Reshaping a nanobody against a Microlunatus SurA-domain protein

The starting design is a 126-residue nanobody, modelled against a SurA N-terminal domain-containing protein from Microlunatus. None of these binders has been made or assayed, so all structures and binding effects are predictions.

Target: MRPRFPAAPQRRLRLAATTVALLAVGLTAGCGDASPSVAAYVDGTTITSKQLDAAVAGVGSTVQEGQQVSPQAVLDAMVHGVIADHIAAKNNIVVTDAERGAALQGSNLEPLVSVPGAAEVAYDVADQQIVAQKIGPQPYLDQVAQQKVTLNPRYGVLDEQQKLIITDQSGSLAQPASPSPTPTP

Starting nanobody: EVQLVESGGGLVQAGDSLRLSCTASGRTLSNSNMAWFRQAPGKEREFVSVIIRSIGITDYADSVRGRFSISADSAKNTVYLQMNSLKPEDTAVYYCAVRTGLPSGDYVLEEEYDHWGQGTQVTVSS

Modelled complex:
């Protein structure tokens, strides 16, 4: 009776190769702001729209009927995964595969690890928890506030302190005066 | 310490809509589960809806699916429950709950949540 993530097959990911980095070529575009092919810049690291689309599709492949995926929330997770990597590096912290595995074991995110596109999201979330635990929640959040993040405006506007997308569409502060909508799941 | 404050409850007629809000005081990590539960008079508290903020997945109890919609504004530490096409059997005290840390596979279980709001009354008259 309880809803759960579908059990994803345990297959090896073929994604190993391509890093977002394609060596930060997008950064050398000199745009200062996100280009159309970029979802976000995080202190010199690029998250491309293709990477976001793959992650959303991957997470979407794991949902059961009636569940919905928010692309903005997936992008939030990806941005904060990069932030966690930067904070870890700044604090000389190494996050091991064993730590990631332990953090994800038994969680709703564990099935994502075997799904192309979704595995990165699971690791991004795990890394946030692991790094925050290692340096303390307060110092972690203070360092999050120091990150420079540029978001492609098609995905919304970031809160300057938390680096989280401000969303208004679902219960929003600026909701149009619609008849109490029949929000369709 | 996280504290949750619900608002938006009230008395409405069958067929009406109502929006509940739950705001967390203090800062929470973006990967928290936030959920709504409800307790009707003389019944056990039951799961209504969850948002798994870390990956943007939402889910609903079968009794409310298609009528209720959960959403969050993570930057404001607020979760919403839009309740449409309300029925008298939706009458209950509605509770907001949060699980800090990584999401649990058993998010319908009360014991998976570390912090709870005080509840807000929703009454649907026929």
């Amino acid at each position: 009776m309880r809803p759960r993530f579908p059990a994803a097959p345990q297959r090896r990911l073929r994604l190993a190769a391509t890093t977002v980095a394609l060596l930060a070529v997008g950064l050398t575009a000199g745009c200062g702001d996100a280009s159309p092919s970029v979802a976000a810049y995080v202190d010199g690291t690029t998250i491309t729209s293709k990477q976001l689309d793959a992650a959303v599709a991957g997470v979407g492949s794991t949902v059961q009927e009636g569940q919905q995926v928010s692309p903005q929330a997936v992008l939030d997770a990806m941005v904060h995964g990069v932030i966690a990597d930067h904070i870890a590096a700044k604090n000389n912290i190494v996050v091991t595969d064993a730590e990631r595995g332990a953090a994800l074991q038994g969680s709703n995110l564990e099935p994502l690890v075997s799904v192309p596109g979704a595995a990165e999201v699971a690791y991004d979330v795990a890394d946030q928890q692991i790094v925050a635990q290692k340096i303390g929640p307060q110092p972690y959040l203070d360092q999050v506030a120091q990150q420079k993040v540029t978001l492609n405006p098609r995905y919304g506007v970031l809160d300057e302190q938390q680096k989280l997308i401000i969303t208004d569409q679902s219960g929003s502060l600026a909701q149009p005066a619609s008849p109490s909508p029949t929000p369709t799941p | 310490e996280v504290q949750l404050v619900e608002s938006g409850g009230g008395l409405v007629q069958a067929g009406d809509s109502l929006r509940l809000s739950c705001t967390a005081s203090g800062r929470t990590l973006s990967n928290s589960n936030m959920a709504w539960f409800r307790q009707a008079p003389g019944k056990e508290r039951e799961f209504v809806s969850v948002i798994i903020r870390s990956i943007g997945i939402t889910d609903y109890a079968d009794s409310v699916r298609g009528r209720f919609s959960i959403s969050a504004d993570s930057a404001k530490n607020t979760v919403y429950l839009q309740m449409n096409s309300l029925k008298p059997e939706d009458t209950a005290v509605y509770y907001c709950a949060v699980r800090t840390g990584l999401p649990s596979g058993d998010y319908v279980l009360e014991e998976e949540y570390d912090h709870w709001g005080q509840g807000t009354q929703v009454t649907v008259s026929s």

Numbering runs sequentially along each chain, not by an antibody scheme. The nanobody's CDR1 loop lies against the target's Val125, Gln129 and Gln138 to Asp142. CDR2 meets the target's Val63 to Ser70, CDR3 reaches Ala103 to Leu109, and the framework touches Asp159, Gln162 and Thr167. Each step swaps nanobody residues in the reference, the best design so far.

What does Leu102Ile/Val108Arg do in CDR3, where Leu102 rests on the target's Ala103 and Leu104 and Val108 has no lasting contact? The variant is predicted to bind better and becomes the reference. Ile102 meets the target's Ala103, Leu109, Val125 and Gln129, while Arg108 stays unengaged. Isoleucine's branching may suit this largely nonpolar patch, though the swaps are not separated.

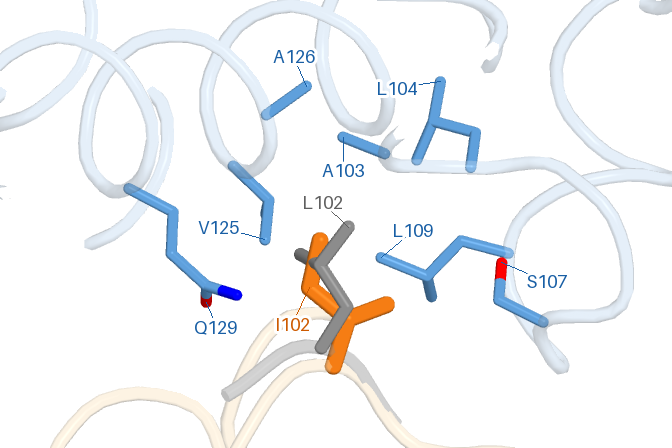
Leu102Ile near the target's Ala103, Leu109, Val125 and Gln129, with the old side chain gray, the new one orange and target residues blue. Here and below, any dashes link polar atoms that lie close in one sampled model; only those that persist from model to model count as bonds in the text.

What about Ser54Gly/Ile102Thr, with Ser54 of CDR2 touching the target's Val125 and Ile102 sitting in that patch? Predicted binding is far worse. No reliable pose emerges, so there are no contacts to read. A smaller, polar threonine may cover the patch poorly, but that is an inference from a double swap.

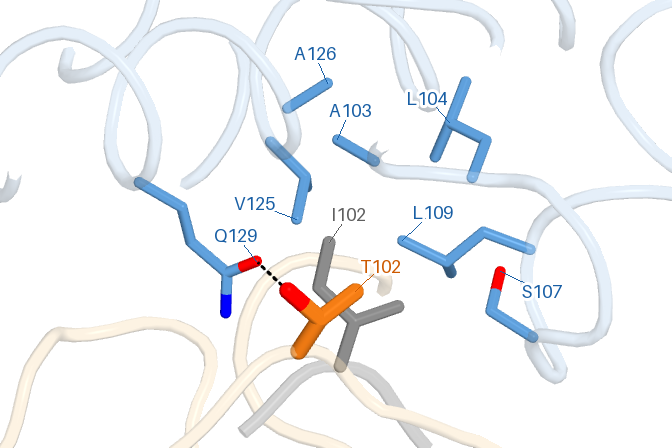
Ile102Thr with the target's Ala103, Leu104, Leu109, Val125 and Gln129.

How does Ser54Ala fare at the same contact with the target's Val125? It is predicted to bind better and is carried forward. Ala54 keeps the contact, and the nanobody's Asn33 gains a hydrogen bond to the target's Asn108, though a few other contacts lapse. Removing a hydroxyl probably helps, since valine offers it no hydrogen-bond partner.

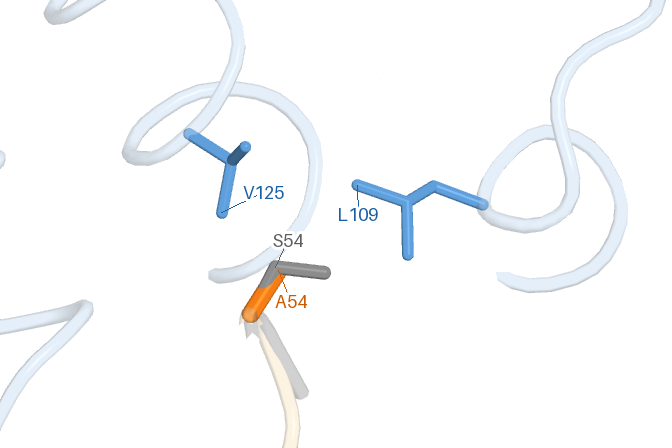
Ser54Ala beside the target's Leu109 and Val125.

What follows from Arg27Tyr/Thr28Asp in CDR1? Arg27 hydrogen-bonds to the target's Gln138, leans on Leu141 and forms a salt bridge with Asp142, while Thr28 only grazes Leu141. This pair is predicted to bind worse and is dropped. Tyr27 holds no lasting contact, and Asp28 remains marginal. Losing the positive charge opposite the target's Asp142 is a likely cause.

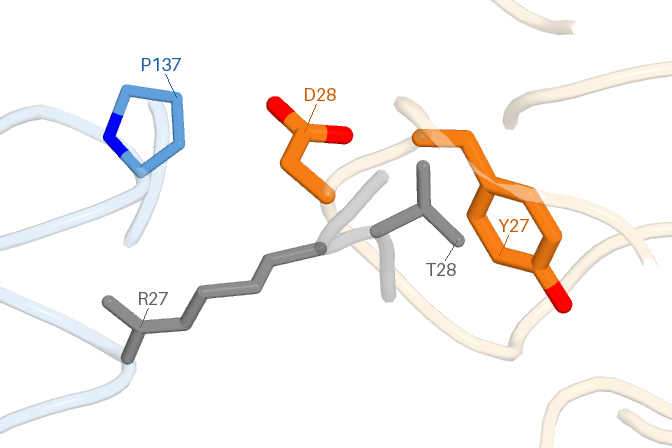
Arg27Tyr/Thr28Asp near the target's Pro137, with the old binder laid onto the new pose.

How does the interface take Ile57Tyr/Pro103Thr? Ile57 in CDR2 lies against the target's Val59, Val63 and Gln67, and Pro103 in CDR3 touches the target's Asn108, with a hydrogen bond between their backbones. Binding is predicted to be far worse, and the model finds no dependable pose. Tyrosine may crowd the site, or CDR3 may need proline's stiffness.

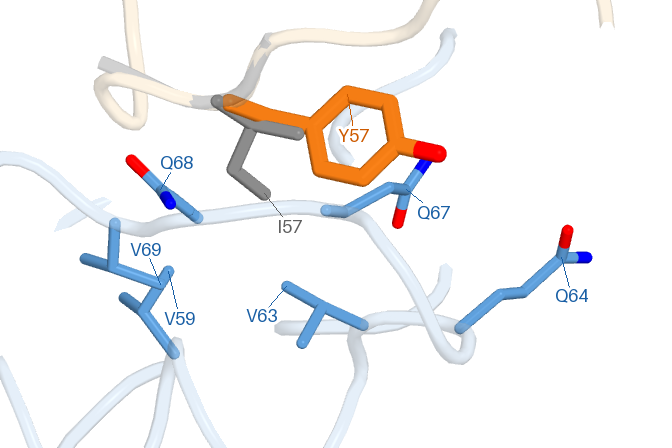
Ile57Tyr near the target's Val59, Val63 and Gln67, with the variant laid onto the earlier design's pose.

What happens with Ser30Tyr/Asn31Phe in CDR1, where Ser30 just brushes the target's Leu164, and Asn31 its Val125 and Gln129? The result is predicted to bind better and takes over as the reference. Tyr30 lies against the target's Asp76, His80 and Leu164 and hydrogen-bonds to the backbone of Ala77. Phe31 covers the target's Val125, Gln128 and Gln129. The rings seem to bury surface that the short side chains left open, though their separate shares are unknown.

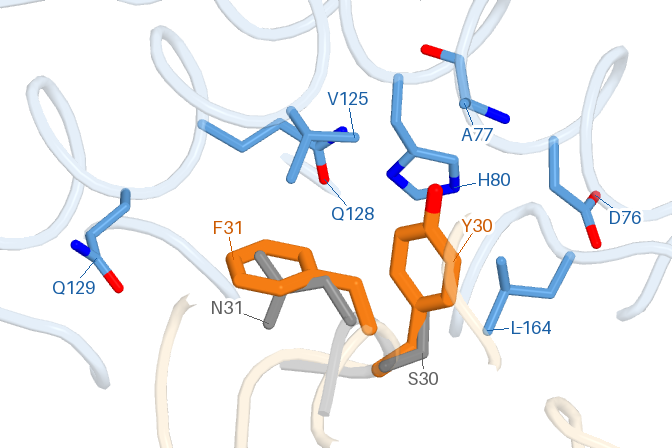
Ser30Tyr/Asn31Phe among the target's Asp76, Ala77, His80, Val125, Gln128, Gln129 and Leu164.

And Asn33Asp/Ala54Ser, given that Asn33 now lacks a steady partner and Ala54 touches the target's Leu109 and Val125? The pair is predicted to bind far worse. Asp33 finds no partner, Ser54 keeps only the target's Val125, and Tyr30 loses its hydrogen bond. This fits the earlier preference for alanine over serine, although the added negative charge may contribute.

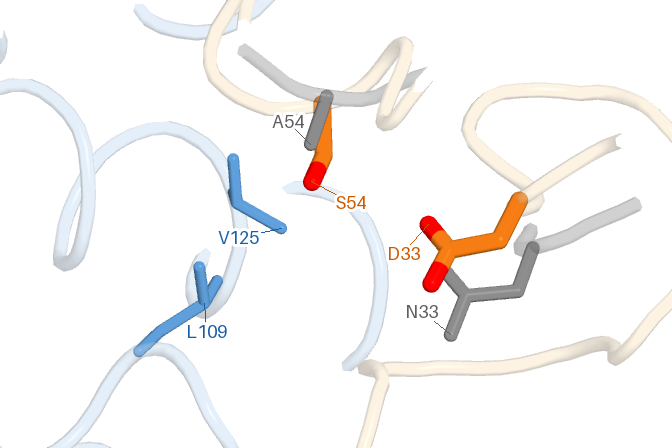
Ala54Ser/Asn33Asp, shown with the target's Leu109 and Val125.

What comes of Thr58Asn/Gly105Asn, at residues that hydrogen-bond through the backbone to the target's Gln67 and Gly106, respectively? Far worse binding is predicted. Both bonds survive, so the local contacts do not explain it. Tyr30, Ile57 and the framework's Ala75 each lose a contact, perhaps because the loops settle differently.

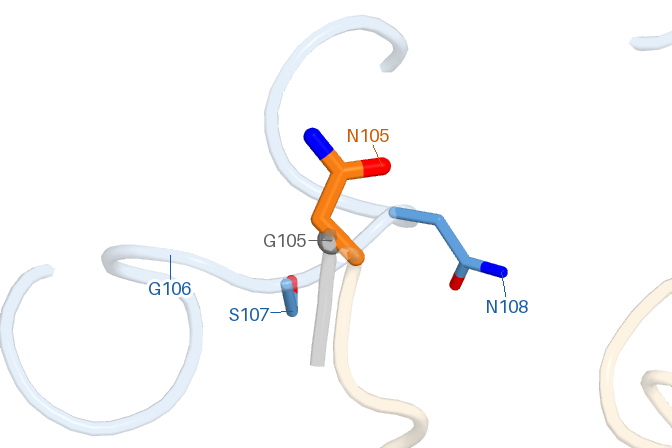
Gly105Asn beside the target's Gly106, Ser107 and Asn108.

Where does Tyr30Asp/Arg53Lys lead? Tyr30 spans the target's Asp76, Ala77, His80 and Leu164, while Arg53 in CDR2 hardly reaches its Ala73. The variant is predicted to bind far worse. Asp30 retains only the target's Leu164 and brings a negative charge close to its Asp76, and Lys53 stays peripheral. Repulsion and the missing ring are plausible causes.

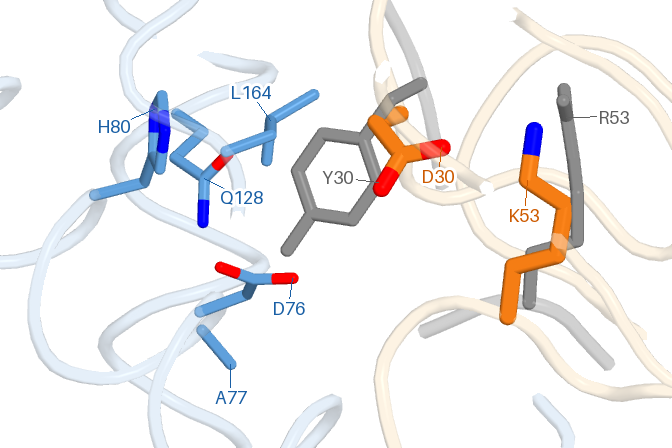
Tyr30Asp/Arg53Lys, shown with the target's Asp76, Ala77, His80 and Leu164.

What is the effect of Thr28Ser/Phe31Glu, with Thr28 skimming the target's Leu141 and Phe31 covering its Val125, Gln128 and Gln129? Predicted binding comes out far worse. Ser28 skims as before, Glu31 touches only the target's Val125, and Arg27 loses several contacts. A charged side chain is probably a poor substitute for the ring here.

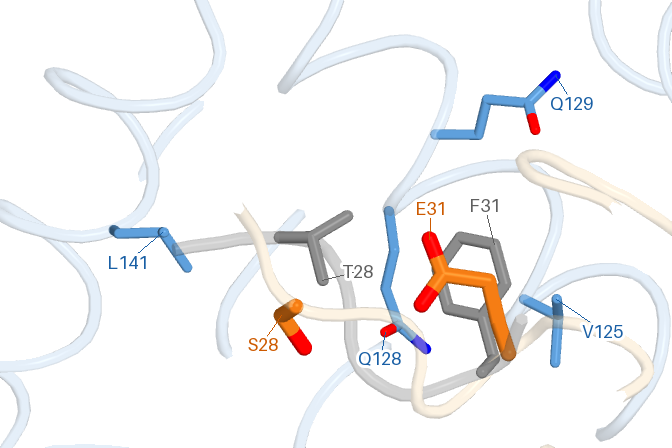
Phe31Glu/Thr28Ser with the target's Val125, Gln128, Gln129 and Leu141.

How about Tyr30Ser/Ile52Phe, which changes the ring beside the target's Asp76 and His80 and a CDR2 residue resting on its Asn108? This design is predicted to bind far worse. Phe52 still meets the target's Asn108, but Ser30 holds only Leu164. Since serine is uncharged, the lost ring may matter apart from any repulsion, though the bulkier Phe52 could share the blame.

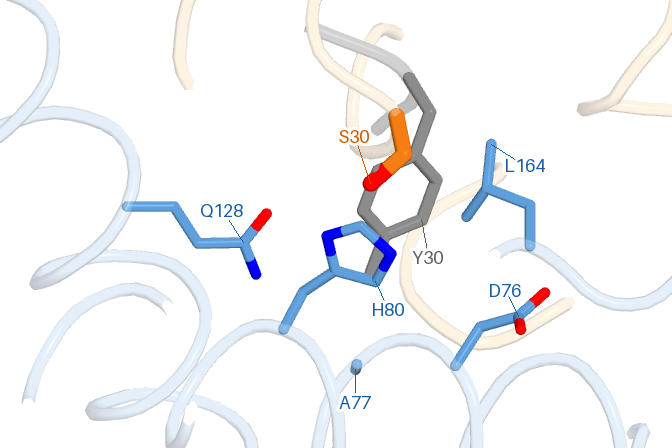
Tyr30Ser among the target's Asp76, Ala77, His80 and Leu164.

What does Ala54Gly do, removing the methyl group that touches the target's Leu109 and Val125? Predicted binding is about the same, and the reference keeps alanine. Gly54 only brushes the target's Ala73, Ala77, Val121 and Val125, while Tyr30 gains a hydrogen bond to its Gln128. The methyl thus seems dispensable, which points to Thr102 as the likelier problem in Ser54Gly/Ile102Thr.

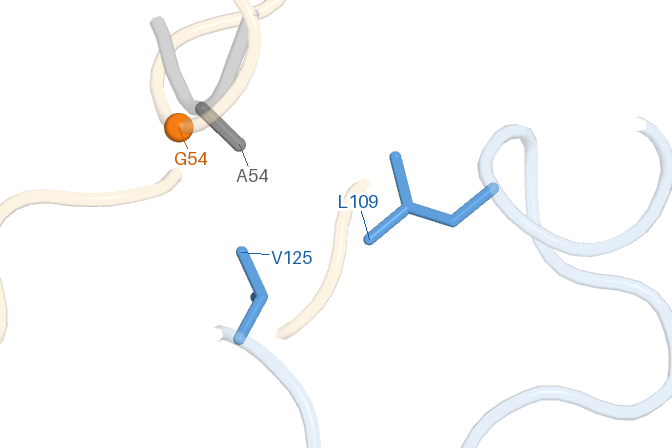
Ala54Gly beside the target's Leu109 and Val125.

What about Ala54Leu/Pro103Ile, where both old residues touch the target's Leu109, Ala54 also meets its Val125, and Pro103 bonds to the backbone of its Asn108? The prediction is for far worse binding. The pose shifts, and both positions lose the target's Leu109, although the backbone bond persists. Leucine may be too large, or proline may be needed to shape CDR3.

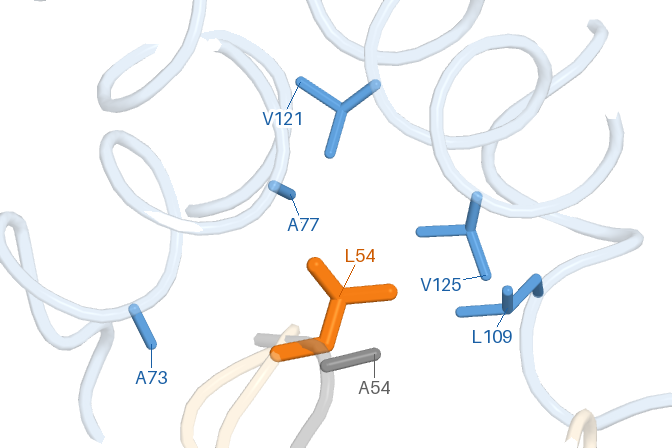
Ala54Leu among the target's Ala73, Ala77, Leu109, Val121 and Val125.

How does Phe31Glu behave alone, replacing the ring on the target's Val125, Gln128 and Gln129? It is predicted to bind far worse. Glu31 makes no lasting contact, and Arg27 again loses contacts with the target's Gln138 and Leu141. This swap suffices for a large predicted loss, perhaps because the ring also holds CDR1 in place.

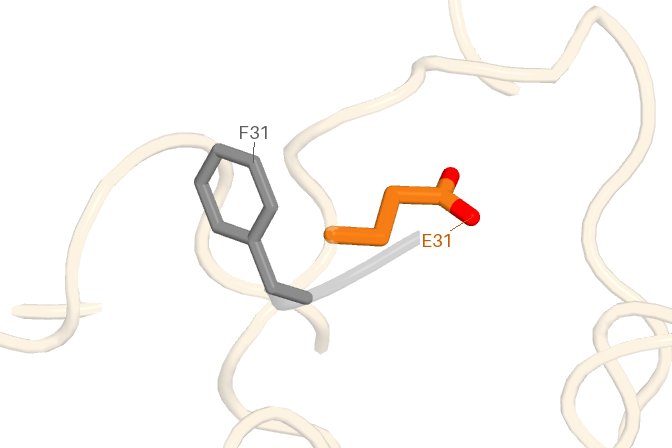
Phe31Glu, with the old binder laid onto the new pose.

What does Ser104Gln change in CDR3, where serine lightly touches the target's Gly106, Ser107 and Asn108? Predicted binding is essentially unchanged, so serine stays. Gln104 rests on the target's Ser107 and hydrogen-bonds to its backbone, while Arg27 loses a bond to the backbone of its Leu141. The gain and loss may cancel.

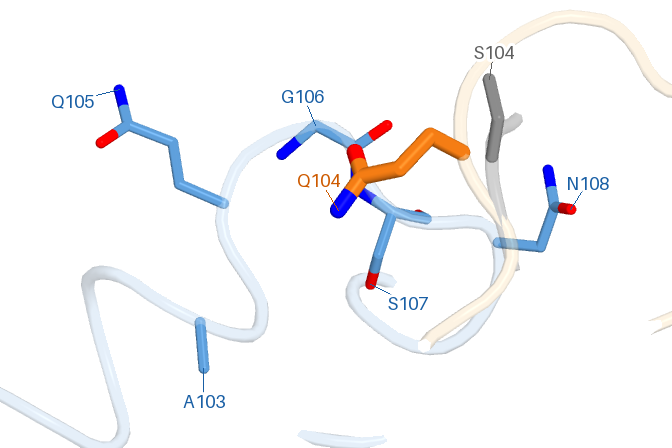
Ser104Gln beside the target's Gly106, Ser107 and Asn108.

Which design comes out best overall? It carries Ser30Tyr/Asn31Phe/Ser54Ala/Leu102Ile/Val108Arg and is predicted to bind far better than the start, with a confidently modelled interface.

Final nanobody: EVQLVESGGGLVQAGDSLRLSCTASGRTLYFSNMAWFRQAPGKEREFVSVIIRAIGITDYADSVRGRFSISADSAKNTVYLQMNSLKPEDTAVYYCAVRTGIPSGDYRLEEEYDHWGQGTQVTVSS

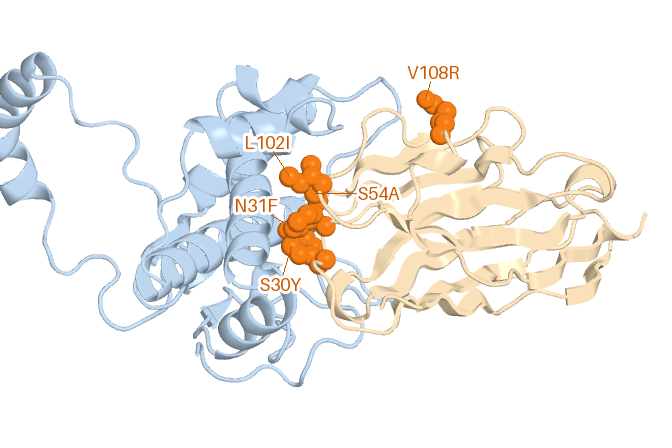
The whole final complex, with the target pale blue, the binder pale orange and side chains that differ from the start as orange spheres.

So what does this target want from a binder? The predictions favor aromatic rings in CDR1, with Tyr30 against the target's Asp76, His80 and Leu164, and Phe31 over its Val125, Gln128 and Gln129. They also favor positive Arg27 opposite the target's Asp142, alanine or glycine at binder position 54, and nonpolar Ile102 near the target's Ala103 and Leu104. The nanobody's Ile57, Thr58, Pro103 and Gly105 seem worth keeping, though they change only in pairs.

The clearest things to avoid are glutamate at binder position 31 and serine at 54. Paired swaps also argue against short or acidic side chains at 30, a bulky one at 54 and a polar one at 102.